Target, a creatininase family protein from Chloroflexota: MARLLEELGWPDVQEYLDRDDRLILVVGSTEQHGRHMAFGSDVWQPWEVARRLSDRTGVLLAPAVSYGMSLHHLGFPGSLSLRPDTLTSVLIDLLESAYGHGFRHVLLLNGHGGNAASIQVALVEVLNELHGLDVRVGHWWREPEVEDVFAQGLPGVASGHADPSETSVVLAIRPDAVHLERADHSPDAPRGLFLTRQVFLEHYPHGVIGGDPRRASAELGEAALAAAVAAYERVLAAMRPDL
Starting nanobody, the first parent, with residues numbered sequentially along the chain: QVQLVESGGGLVQAGGSLRLSCAASGNIDLGAVVGWYRQTPGSQRELVATILASSGGRAGNTNYVDSVKGRFTISGDNAKNTVYLQMSSLKPEDTAVYYCNLGGWDVVSDEEYEYWGQGTQVTVSS

Here is the predicted structure of the unmutated complex.
């Protein structure tokens, strides 16, 4: 059964810390995912990985950070963004709080590429100041085992945004949040294009990057989730091999 | 492809000042991080300072290694796609090759990217 921090009282956390000092933390975003897929996608995907990990390992799972750096998506109604420095500060505060209670090993599962630099800056600060803290970052969809699933199941399809890979995962988790009849796709753009809000809208007016989402399947999404869970279970074990 | 070009290095006496510049050949992404690193012969590169690229002219989060706090300042000029390292109260131990680093996430390819400059020599004489 998953150990969700939000369902516990403080005495339960005290007892947990007597035996284990690992914590799973999830960060996602609230941003558009084309016309075919819900705003919750970048939270739901790493959350489902984390929930299964906690269920299998008993490692405590903190509530997700549901807002990330999504400034490049603000041209689409409903996208909500933190500034990059605000996200960094949120992550620093959460990691400092956890450290203060005795957590020493954190698996930070990220669901959105736009968060990556903010995460990196947060880690530079906390790891220099909080001696003995071990933080492992997983951009969950970039695990080699996950990439292998999509390379085999969607050959020749580049990843991007709201693409067939991501759509497959959301189909496995929340099929009612996917509306493939609304799907668009965009031709690939040249690599190295730096995306402000304006540049994003000029190149991707439908909000989608990559191949046709109609190629998605829930079976591929489930395989990707299972591959991620297996990979991160090994990471959690390596943090405390004595347990 | 982004190219990073450092400039502003050179020879300076202890107690002096230099300003290093790192010019990027393209726009720096919102949420990208720019860092200055330094390296002496026989050592690994050491992080010196970082700045998070922020929007709207707000100063981004900065970080410094302890040995330079209070003496070095990292800053950016969005109009010129340039990041600066203002070095003051220079000491002989600051002698190194200084490298600019740009890290971020390419939304199109859905991958992390990292670019390094060629380095600029800073020599601080006694």
């Amino acid at each position: 059964m998953a150990r969700l921090l939000e369902e516990l009282g403080w005495p339960d956390v005290q007892e947990y810390l007597d035996r284990d000092d690992r914590l799973i933390l999830v960060v996602g975003s609230t941003e558009q995912h084309g016309r075919h897929m819900a705003f919750g996608s970048d939270v739901w995907q790493p959350w489902e990985v984390a929930r299964r990990l906690s269920d299998r390992t008993g490692v405590l799972l903190a509530p997700a950070v549901s807002y990330g750096m999504s400034l490049h998506h603000l041209g689409f109604p409903g996208s909500l963004s933190l500034r990059p420095d605000t996200l960094t500060s949120v992550l620093i505060d959460l990691l400092e709080s956890a450290y203060g209670h005795g957590f020493r090993h954190v698996l930070l599962l990220n669901g959105h590429g736009g968060n990556a630099a903010s995460i990196q800056v947060a880690l530079v600060e906390v790891l220099n100041e909080l001696h003995g803290l071990d933080v492992r970052v997983g951009h969950w969809w970039r695990e080699p085992e996950v990439e292998d699933v999509f390379a085999q199941g969607l050959p020749g399809v580049a990843s991007g945004h709201a693409d067939p890979s991501e759509t497959s995962v959301v189909l496995a988790i929340r099929p009612d949040a996917v509306h493939l009849e609304r799907a668009d796709h965009s031709p690939d753009a040249p690599r190295g294009l730096f995306l402000t809000r304006q540049v994003f809208l000029e190149h991707y007016p439908h909000g989608v990057i990559g191949g046709d989402p109609r190629r998605a399947s829930a079976e591929l999404g489930e395989a990707a989730l299972a591959a991620a869970v297996a990979a991160y279970e090994r990471v959690l074990a390596a943090m405390r091999p004595d347990l | 492809q982004v190219q990073l070009v450092e400039s502003g290095g050179g020879l300076v006496q202890a107690g002096g000042s230099l300003r290093l510049s790192c010019a990027a050949s393209g726009n720096i992404d919102l949420g990208a991080v720019v860092g200055w690193y330094r390296q002496t012969p026989g050592s690994q590169r050491e992080l010196v300072a970082t700045i998070l690229a922020s929007s709207g002219g707000r100063a981004g989060n900065t970080n410094y290694v302890d040995s330079v706090k209070g003496r070095f300042t990292i800053s950016g000029d969005n109009a010129k796609n340039t990041v600066y390292l203002q070095m003051s109260s220079l000491k002989p131990e600051d002698t190194a090759v200084y490298y600019c680093n740009l890290g971020g996430w390419d939304v199109v390819s859905d991958e992390e990217y990292e670019y390094w400059g060629q380095g600029t020599q800073v020599t601080v004489s006694s």
The structures and the effects on binding described here are all computed; none has been measured in a laboratory.

Problem 1: V107 and D110 both sit in the binder's CDR3. In the parent, V107 packs against H72 and L195 of the target. D110 hydrogen-bonds to target W141 and lies against it, while its backbone bonds to target R142. What happens in the mutant V107F + D110Y?

Solution: The pair is predicted to be very harmful, and the parent stays. The model finds no reliable placement for the mutant, so no new contacts can be read. A likely reason is that tyrosine brings bulk and no negative charge to a place where a small, charged aspartate bonds with W141. The two substitutions arrive together, so the blame cannot be divided.

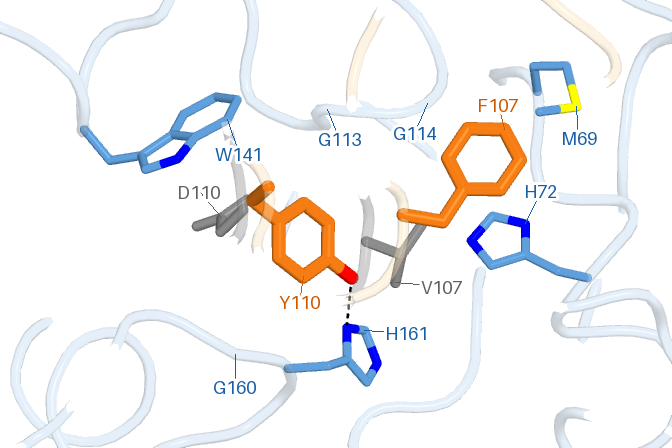
V107F + D110Y near target H72, G114, W141 and G160, with the old side chains gray, the new ones orange and the target's residues blue. Throughout, dashed lines are the polar contacts of just the one model drawn; only those that persist from model to model count as bonds in the text.

Problem 2: Three CDR1 positions change at once in N27S + L30M + A32L. In the parent, N27 rests on target F194, L30 packs on target L71, and A32 only grazes target A117. How does the mutant compare?

Solution: It is predicted to be harmless, about level with the parent, which is kept. S27 still rests on F194 and M30 still covers L71, while L32 now reaches F194. Elsewhere, binder D110 gains a hydrogen bond to target S159 and contact with G160, but binder S55 loses its hydrogen bond to target R83. Methionine probably works at position 30 because it is greasy and close to leucine in size.

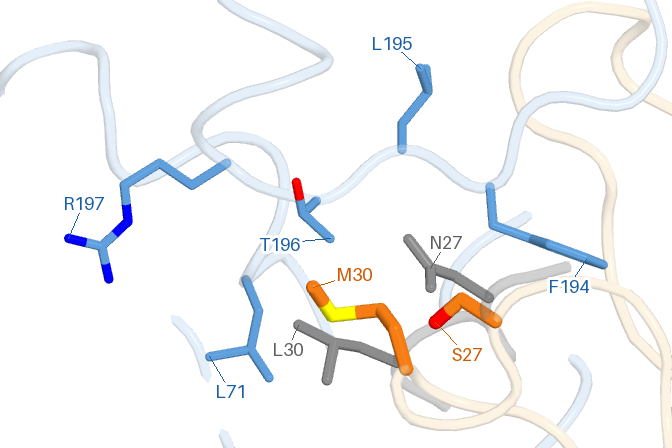
N27S + L30M beside target L71 and F194.

Problem 3: L30 in CDR1 packs on target L71. L52 in CDR2 is more enclosed, touching P84, D85, A117 and V121 on the target's helices. What does L30F + L52S do?

Solution: This mutant is predicted to be very harmful, and the parent is unchanged. No dependable pose emerges, so the new contacts are unknown. The likelier weak point is serine, which is small and polar where leucine fills a greasy spot against A117 and V121. Still, L30F changes alongside it and may share the fault.

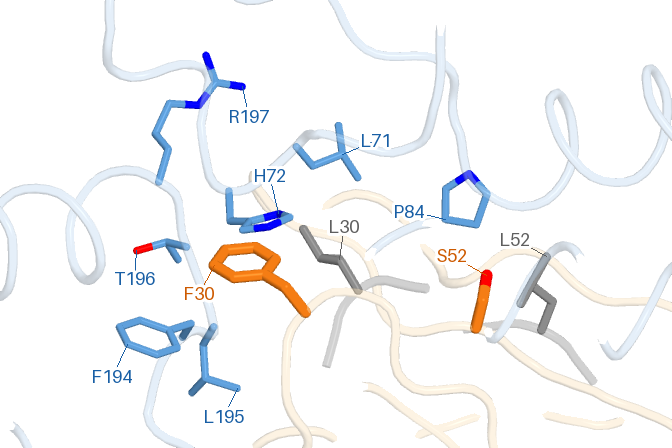
L30F + L52S near target L71, P84 and F194.

Problem 4: S55 in CDR2 hydrogen-bonds to target R83. W105 in CDR3 spreads over target G113, A116, H139, W141 and R142. What follows from S55I + W105F?

Solution: A very harmful effect is predicted, so the parent remains. The mutant cannot be placed with confidence. Phenylalanine is aromatic but smaller than tryptophan, so it probably covers less of this broad patch. Isoleucine also cannot replace the serine's hydrogen bond, but Problem 2 shows that bond lost without a predicted penalty.

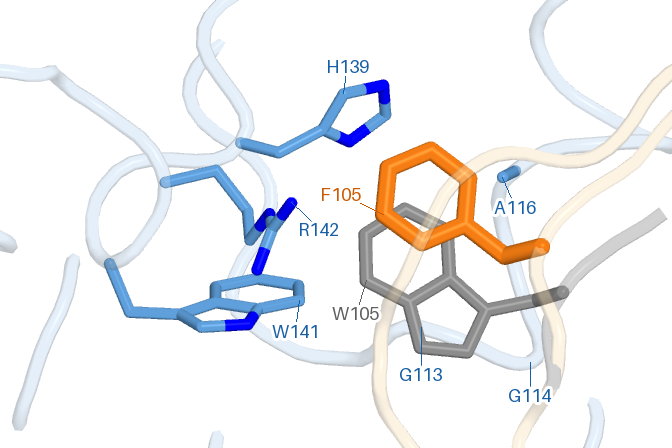
W105F against target G113, A116, H139, W141 and R142.

Problem 5: The same two CDR3 positions as in Problem 1 change again, now as V107I + D110H. V107 starts on target H72 and L195, and D110 is bonded to target W141 and R142. Does this gentler-looking pair fare differently?

Solution: No. It too is predicted to be very harmful, with no trustworthy pose, and the parent stays. Isoleucine is a modest enlargement of valine, so suspicion leans towards histidine, which is bulkier than aspartate and lacks its negative charge. That remains an inference, because neither substitution is tested alone.

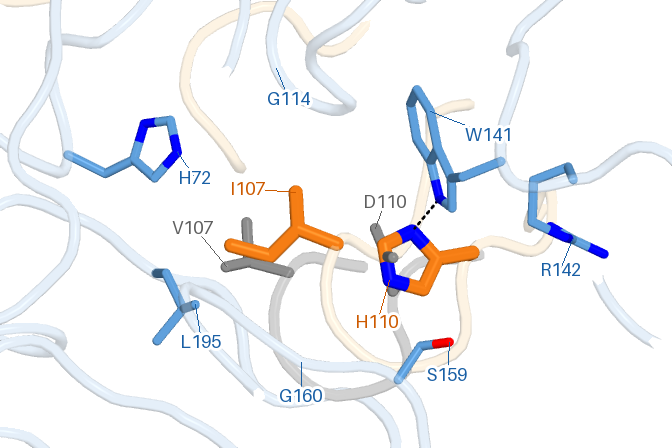
V107I + D110H near target H72, W141, R142 and L195.

Problem 6: In D29A + V33D + S55G, two CDR1 residues and one CDR2 residue change. D29 lies against target F194, V33 packs on target A117 and V121, and S55 bonds to target R83. What is the effect?

Solution: The mutant is predicted to be very harmful and is not carried forward. Its interface cannot be modelled with confidence. V33D offers the plainest reason: it puts a negative charge against the greasy A117 and V121. The other two substitutions also remove side-chain contacts, so their share is open.

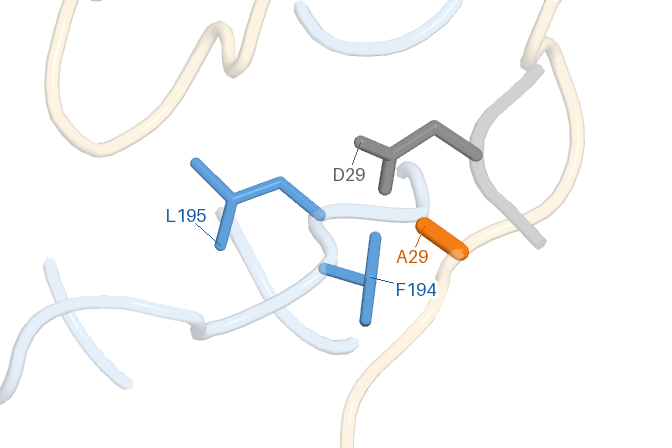
D29A laid onto the earlier design's pose, near target F194 and L195.

Problem 7: S55 in CDR2 holds its hydrogen bond to target R83, and E112, near the end of CDR3, makes only slight contact with target A116, H139 and R142. What does S55P + E112L change?

Solution: This pair is predicted to be helpful and becomes the new parent. P55 gives up the bond to R83 and packs on L71 and P84, while L112 packs on H139. Around them, L30 gains F194, and W105 gains H112 and G114 but loses A116. D29 loses F194, and N61 loses T88. The likely benefit is more greasy contact, though the credit belongs to the pair.

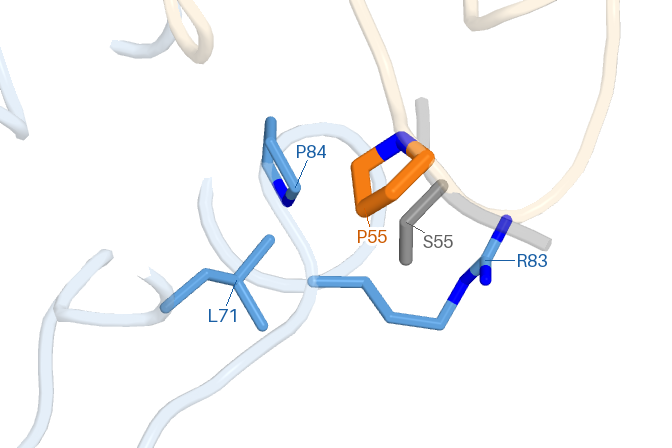
S55P near target L71, R83 and P84.

Problem 8: N27 in CDR1 rests on target F194. In the new parent, W105 covers target H72, H112, G113 and G114. What is expected of N27I + W105T?

Solution: The mutant is predicted to be very harmful, so the parent holds its place. No firm pose is available. As with W105F, the replacement is smaller than tryptophan, and threonine is not aromatic either, so the broad contact with the target is probably lost. N27I cannot be cleared, since it is never tried alone.

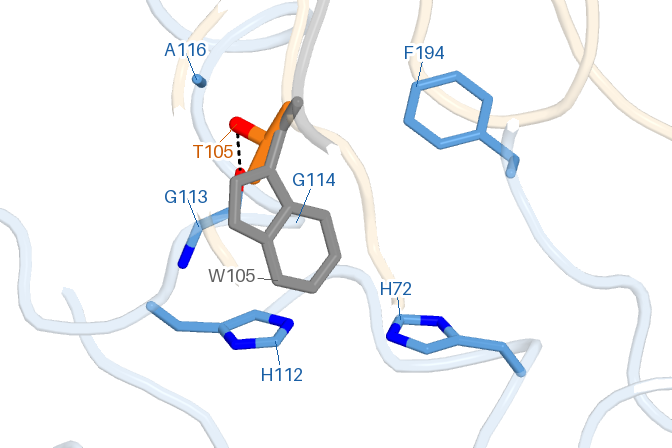
W105T near target H72, H112, G113 and G114.

Problem 9: Two neighbours in CDR3 change in V107F + V108P. V107 packs on target H72 and L195, and V108 also touches L195. Where does this mutant land?

Solution: It is predicted to be harmless, neither better nor worse to any clear degree, and the parent is kept. F107 keeps H72 and L195 and adds G114; P108 keeps L195 and adds A189. W105 regains A116 but drops H112 and G114, D29 returns to F194, S54 bonds to D85, and L30 leaves F194. Phenylalanine is greasy like valine, which probably lets it stay on the same surface. V107F therefore looks tolerable here, which shifts suspicion for Problem 1 towards D110Y.

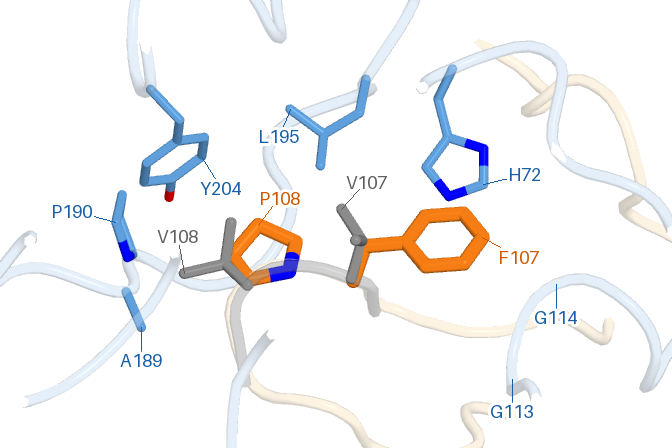
V107F + V108P near target H72, G114, A189 and L195.

Problem 10: I28 in CDR1 only brushes target F194. L52 in CDR2 is packed among target P84, D85, A117, S118 and V121. What does I28A + L52K do?

Solution: The change is predicted to be very harmful, and the parent does not move. The mutant has no credible pose. Lysine probably fails for much the same reason as serine in Problem 3: a polar group, here a charged one, replaces greasy leucine beside A117 and V121. The nearby negative charge of D85 does not appear to rescue it.

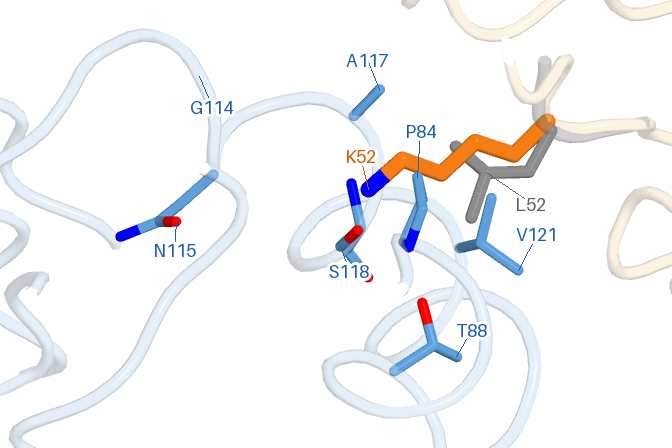
L52K laid onto the earlier design's pose, near target P84, A117, S118 and V121.

Problem 11: P55 packs on target L71 and P84, and V108 touches target L195. D110 bonds to target W141 and S159, lies against G160, and has its backbone bonded to R142. What happens with P55M + V108I + D110E?

Solution: The trio is predicted to be very harmful, and the parent survives. Again there is no confident structure to inspect. Glutamate keeps the negative charge of aspartate but is longer, so this position may need the smaller size as well as the charge. With three substitutions made together, that reading stays tentative.

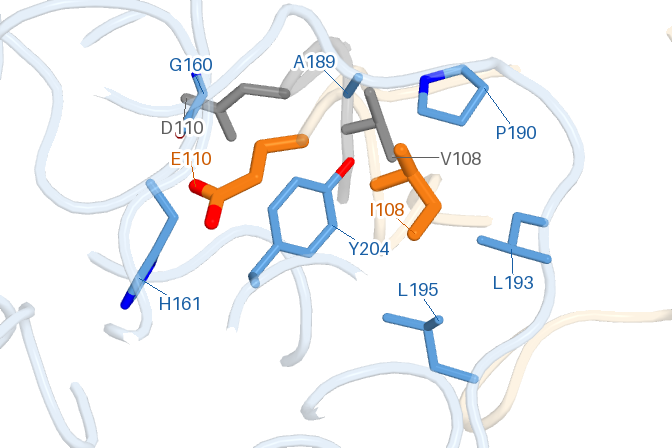
V108I + D110E near target G160, A189, L195 and Y204.

Problem 12: A32 in CDR1 grazes target A117, and S109 in CDR3 lies lightly near target S159. What do the small changes A32S + S109T bring?

Solution: They are predicted to be helpful, and the mutant becomes the parent. S32 touches A117 as lightly as before, while residue 109 now has a hydrogen bond to S159. That bond comes from the binder's backbone, not from the threonine side chain, so any help from the extra methyl group is probably indirect. The contacts do not settle how much each substitution contributes.

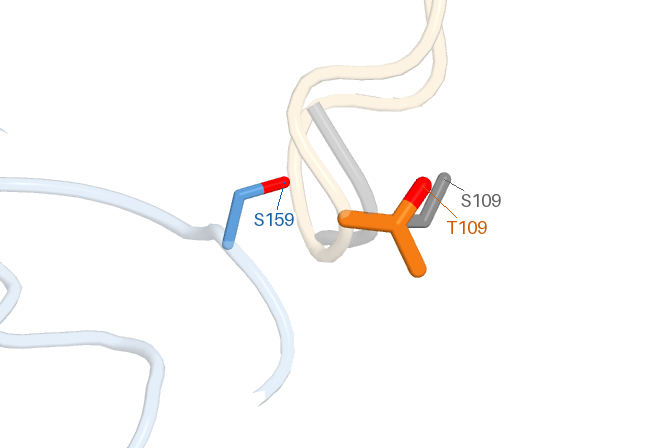
S109T beside target S159.

Problem 13: In CDR2, A53 has no steady contact with the target and S54 packs on target P84. In CDR3, G103 also has no steady partner. What does A53I + S54T + G103N do?

Solution: The trio is predicted to be helpful, so it becomes the parent. T54 stays on P84, I53 comes into light contact with P84, and N103 now packs on target Q120. R58 also packs on target R83. One plausible gain is that asparagine provides a polar side chain beside the polar Q120, where glycine has none to offer. The credit is shared by all three.

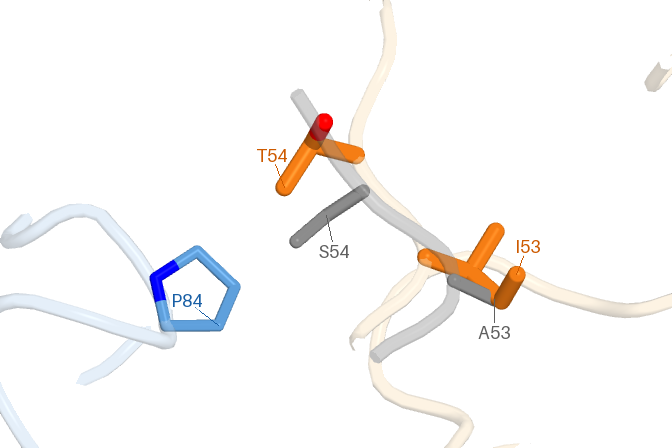
A53I + S54T beside target P84.

Problem 14: G31 in CDR1 slightly touches target M69 and A117, and L112 in CDR3 packs on target A116 and H139. What is the result of G31V + L112D?

Solution: The mutant is predicted to be harmful, though less severely than many others, and the parent stays. V31 packs on M69 and P84, and D112 forms a salt bridge with target R142. V33 gains Q120, N61 gains T88 and N63 gains V124. Against this, W105 loses H72, H112 and G114, and the greasy packing of L112 is gone. The new charge pair probably does not repay that loss.

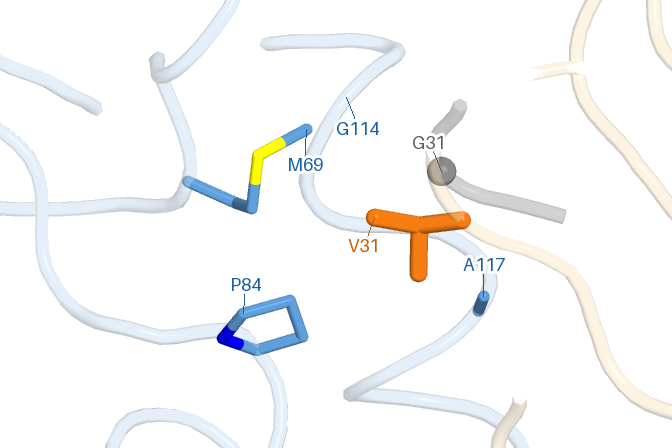
G31V near target M69, P84 and A117.

Problem 15: V107F + D110Y returns, now in the improved parent. V107 still packs on target H72 and L195; D110 still bonds to target W141 and R142 and also touches G160. Does the new background change the answer?

Solution: It does not. The pair is again predicted to be very harmful, without a reliable pose, and the parent remains. Since V107F is tolerated beside V108P in Problem 9, the loss of aspartate's small, charged side chain is the likelier cause.

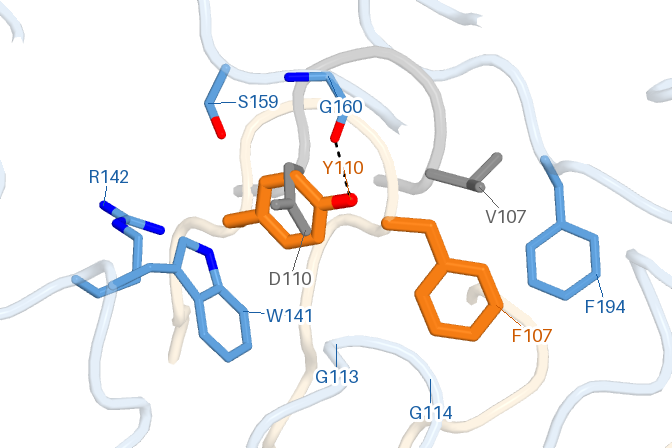
V107F + D110Y in the later parent, near target W141, R142, S159 and G160.

Problem 16: I53 in CDR2 lightly touches target P84, and N103 in CDR3 packs on target Q120. What does I53L + N103R do?

Solution: It is predicted to be very harmful, and the parent is kept. This time the mutant does have a readable interface: L53 still touches P84 lightly, R103 still packs on Q120, and N63 gains V124. The one listed loss is L112's contact with A116. These contacts do not explain so large a drop.

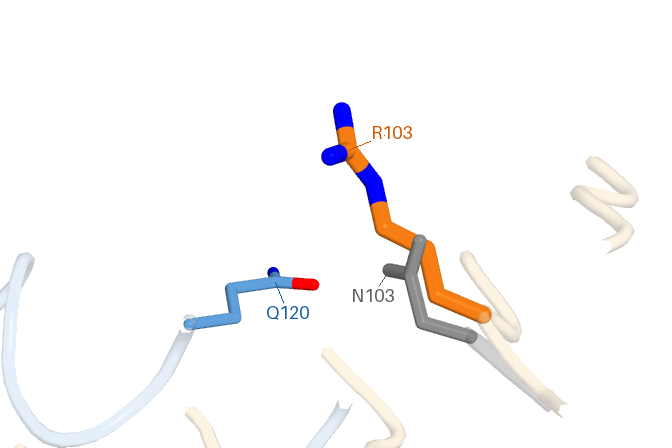
N103R beside target Q120.

Problem 17: L30 in CDR1 now packs on target H72 and F194, and L112 in CDR3 packs on target A116 and H139. What is the effect of L30R + L112V?

Solution: The mutant is predicted to be very harmful, and the parent stands. No dependable pose is produced. Arginine probably suits position 30 poorly because it puts a positive charge where greasy leucine meets F194. Valine is also smaller than leucine at 112, so both changes may contribute.

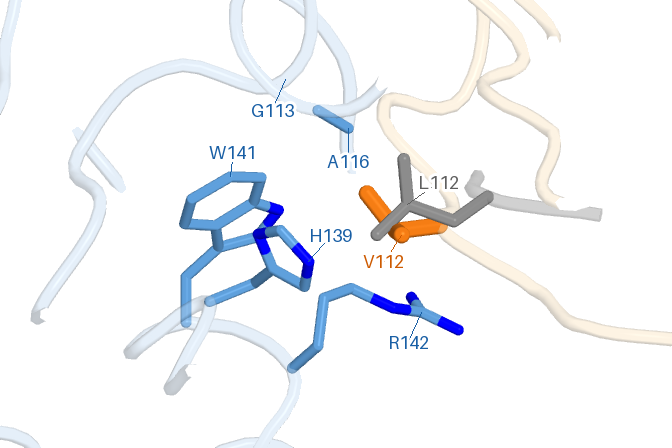
L112V near target A116, H139, W141 and R142.

The best design overall is the parent set in Problem 13, which is predicted to be far better than the start. It carries A32S + A53I + S54T + S55P + G103N + S109T + E112L.

Final nanobody: QVQLVESGGGLVQAGGSLRLSCAASGNIDLGSVVGWYRQTPGSQRELVATILITPGGRAGNTNYVDSVKGRFTISGDNAKNTVYLQMSSLKPEDTAVYYCNLNGWDVVTDELYEYWGQGTQVTVSS

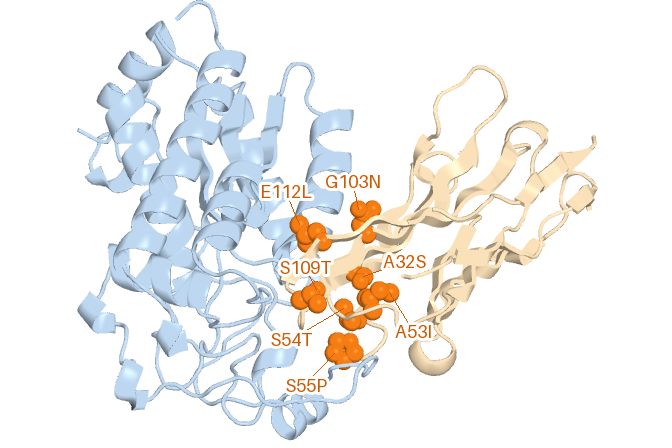
The whole final complex, with the target pale blue, the binder pale orange and the side chains that differ from the start shown as orange spheres.

What does this target want from a binder? The predictions favor a greasy core with a few exact polar contacts. Every mutant here combines substitutions, so these lessons are leanings, not proofs.

Position 52 calls for a greasy side chain against target A117 and V121; the mutants with serine or lysine there both do badly. Position 33 faces the same two residues, and aspartate appears in a failing mutant. At 30, leucine is the safe choice and methionine is tolerated, while phenylalanine and arginine occur only in harmful combinations.

In CDR3, keep the broad tryptophan at 105, since phenylalanine and threonine both coincide with large predicted losses. Keep aspartate at 110: tyrosine, histidine and glutamate all appear in very harmful mutants, which suggests that small size and negative charge matter together. Position 107 needs a greasy residue and can accept phenylalanine in at least one setting. Leucine at 112 belongs to a helpful pair, while aspartate and valine there come with losses.

Around the edge, proline at 55 goes with a predicted gain, whereas isoleucine, glycine and methionine appear in failing mutants. Asparagine at 103 is favored over arginine, though the contacts do not show why. Above all, avoid putting charge into the greasy core, shrinking W105 or replacing D110.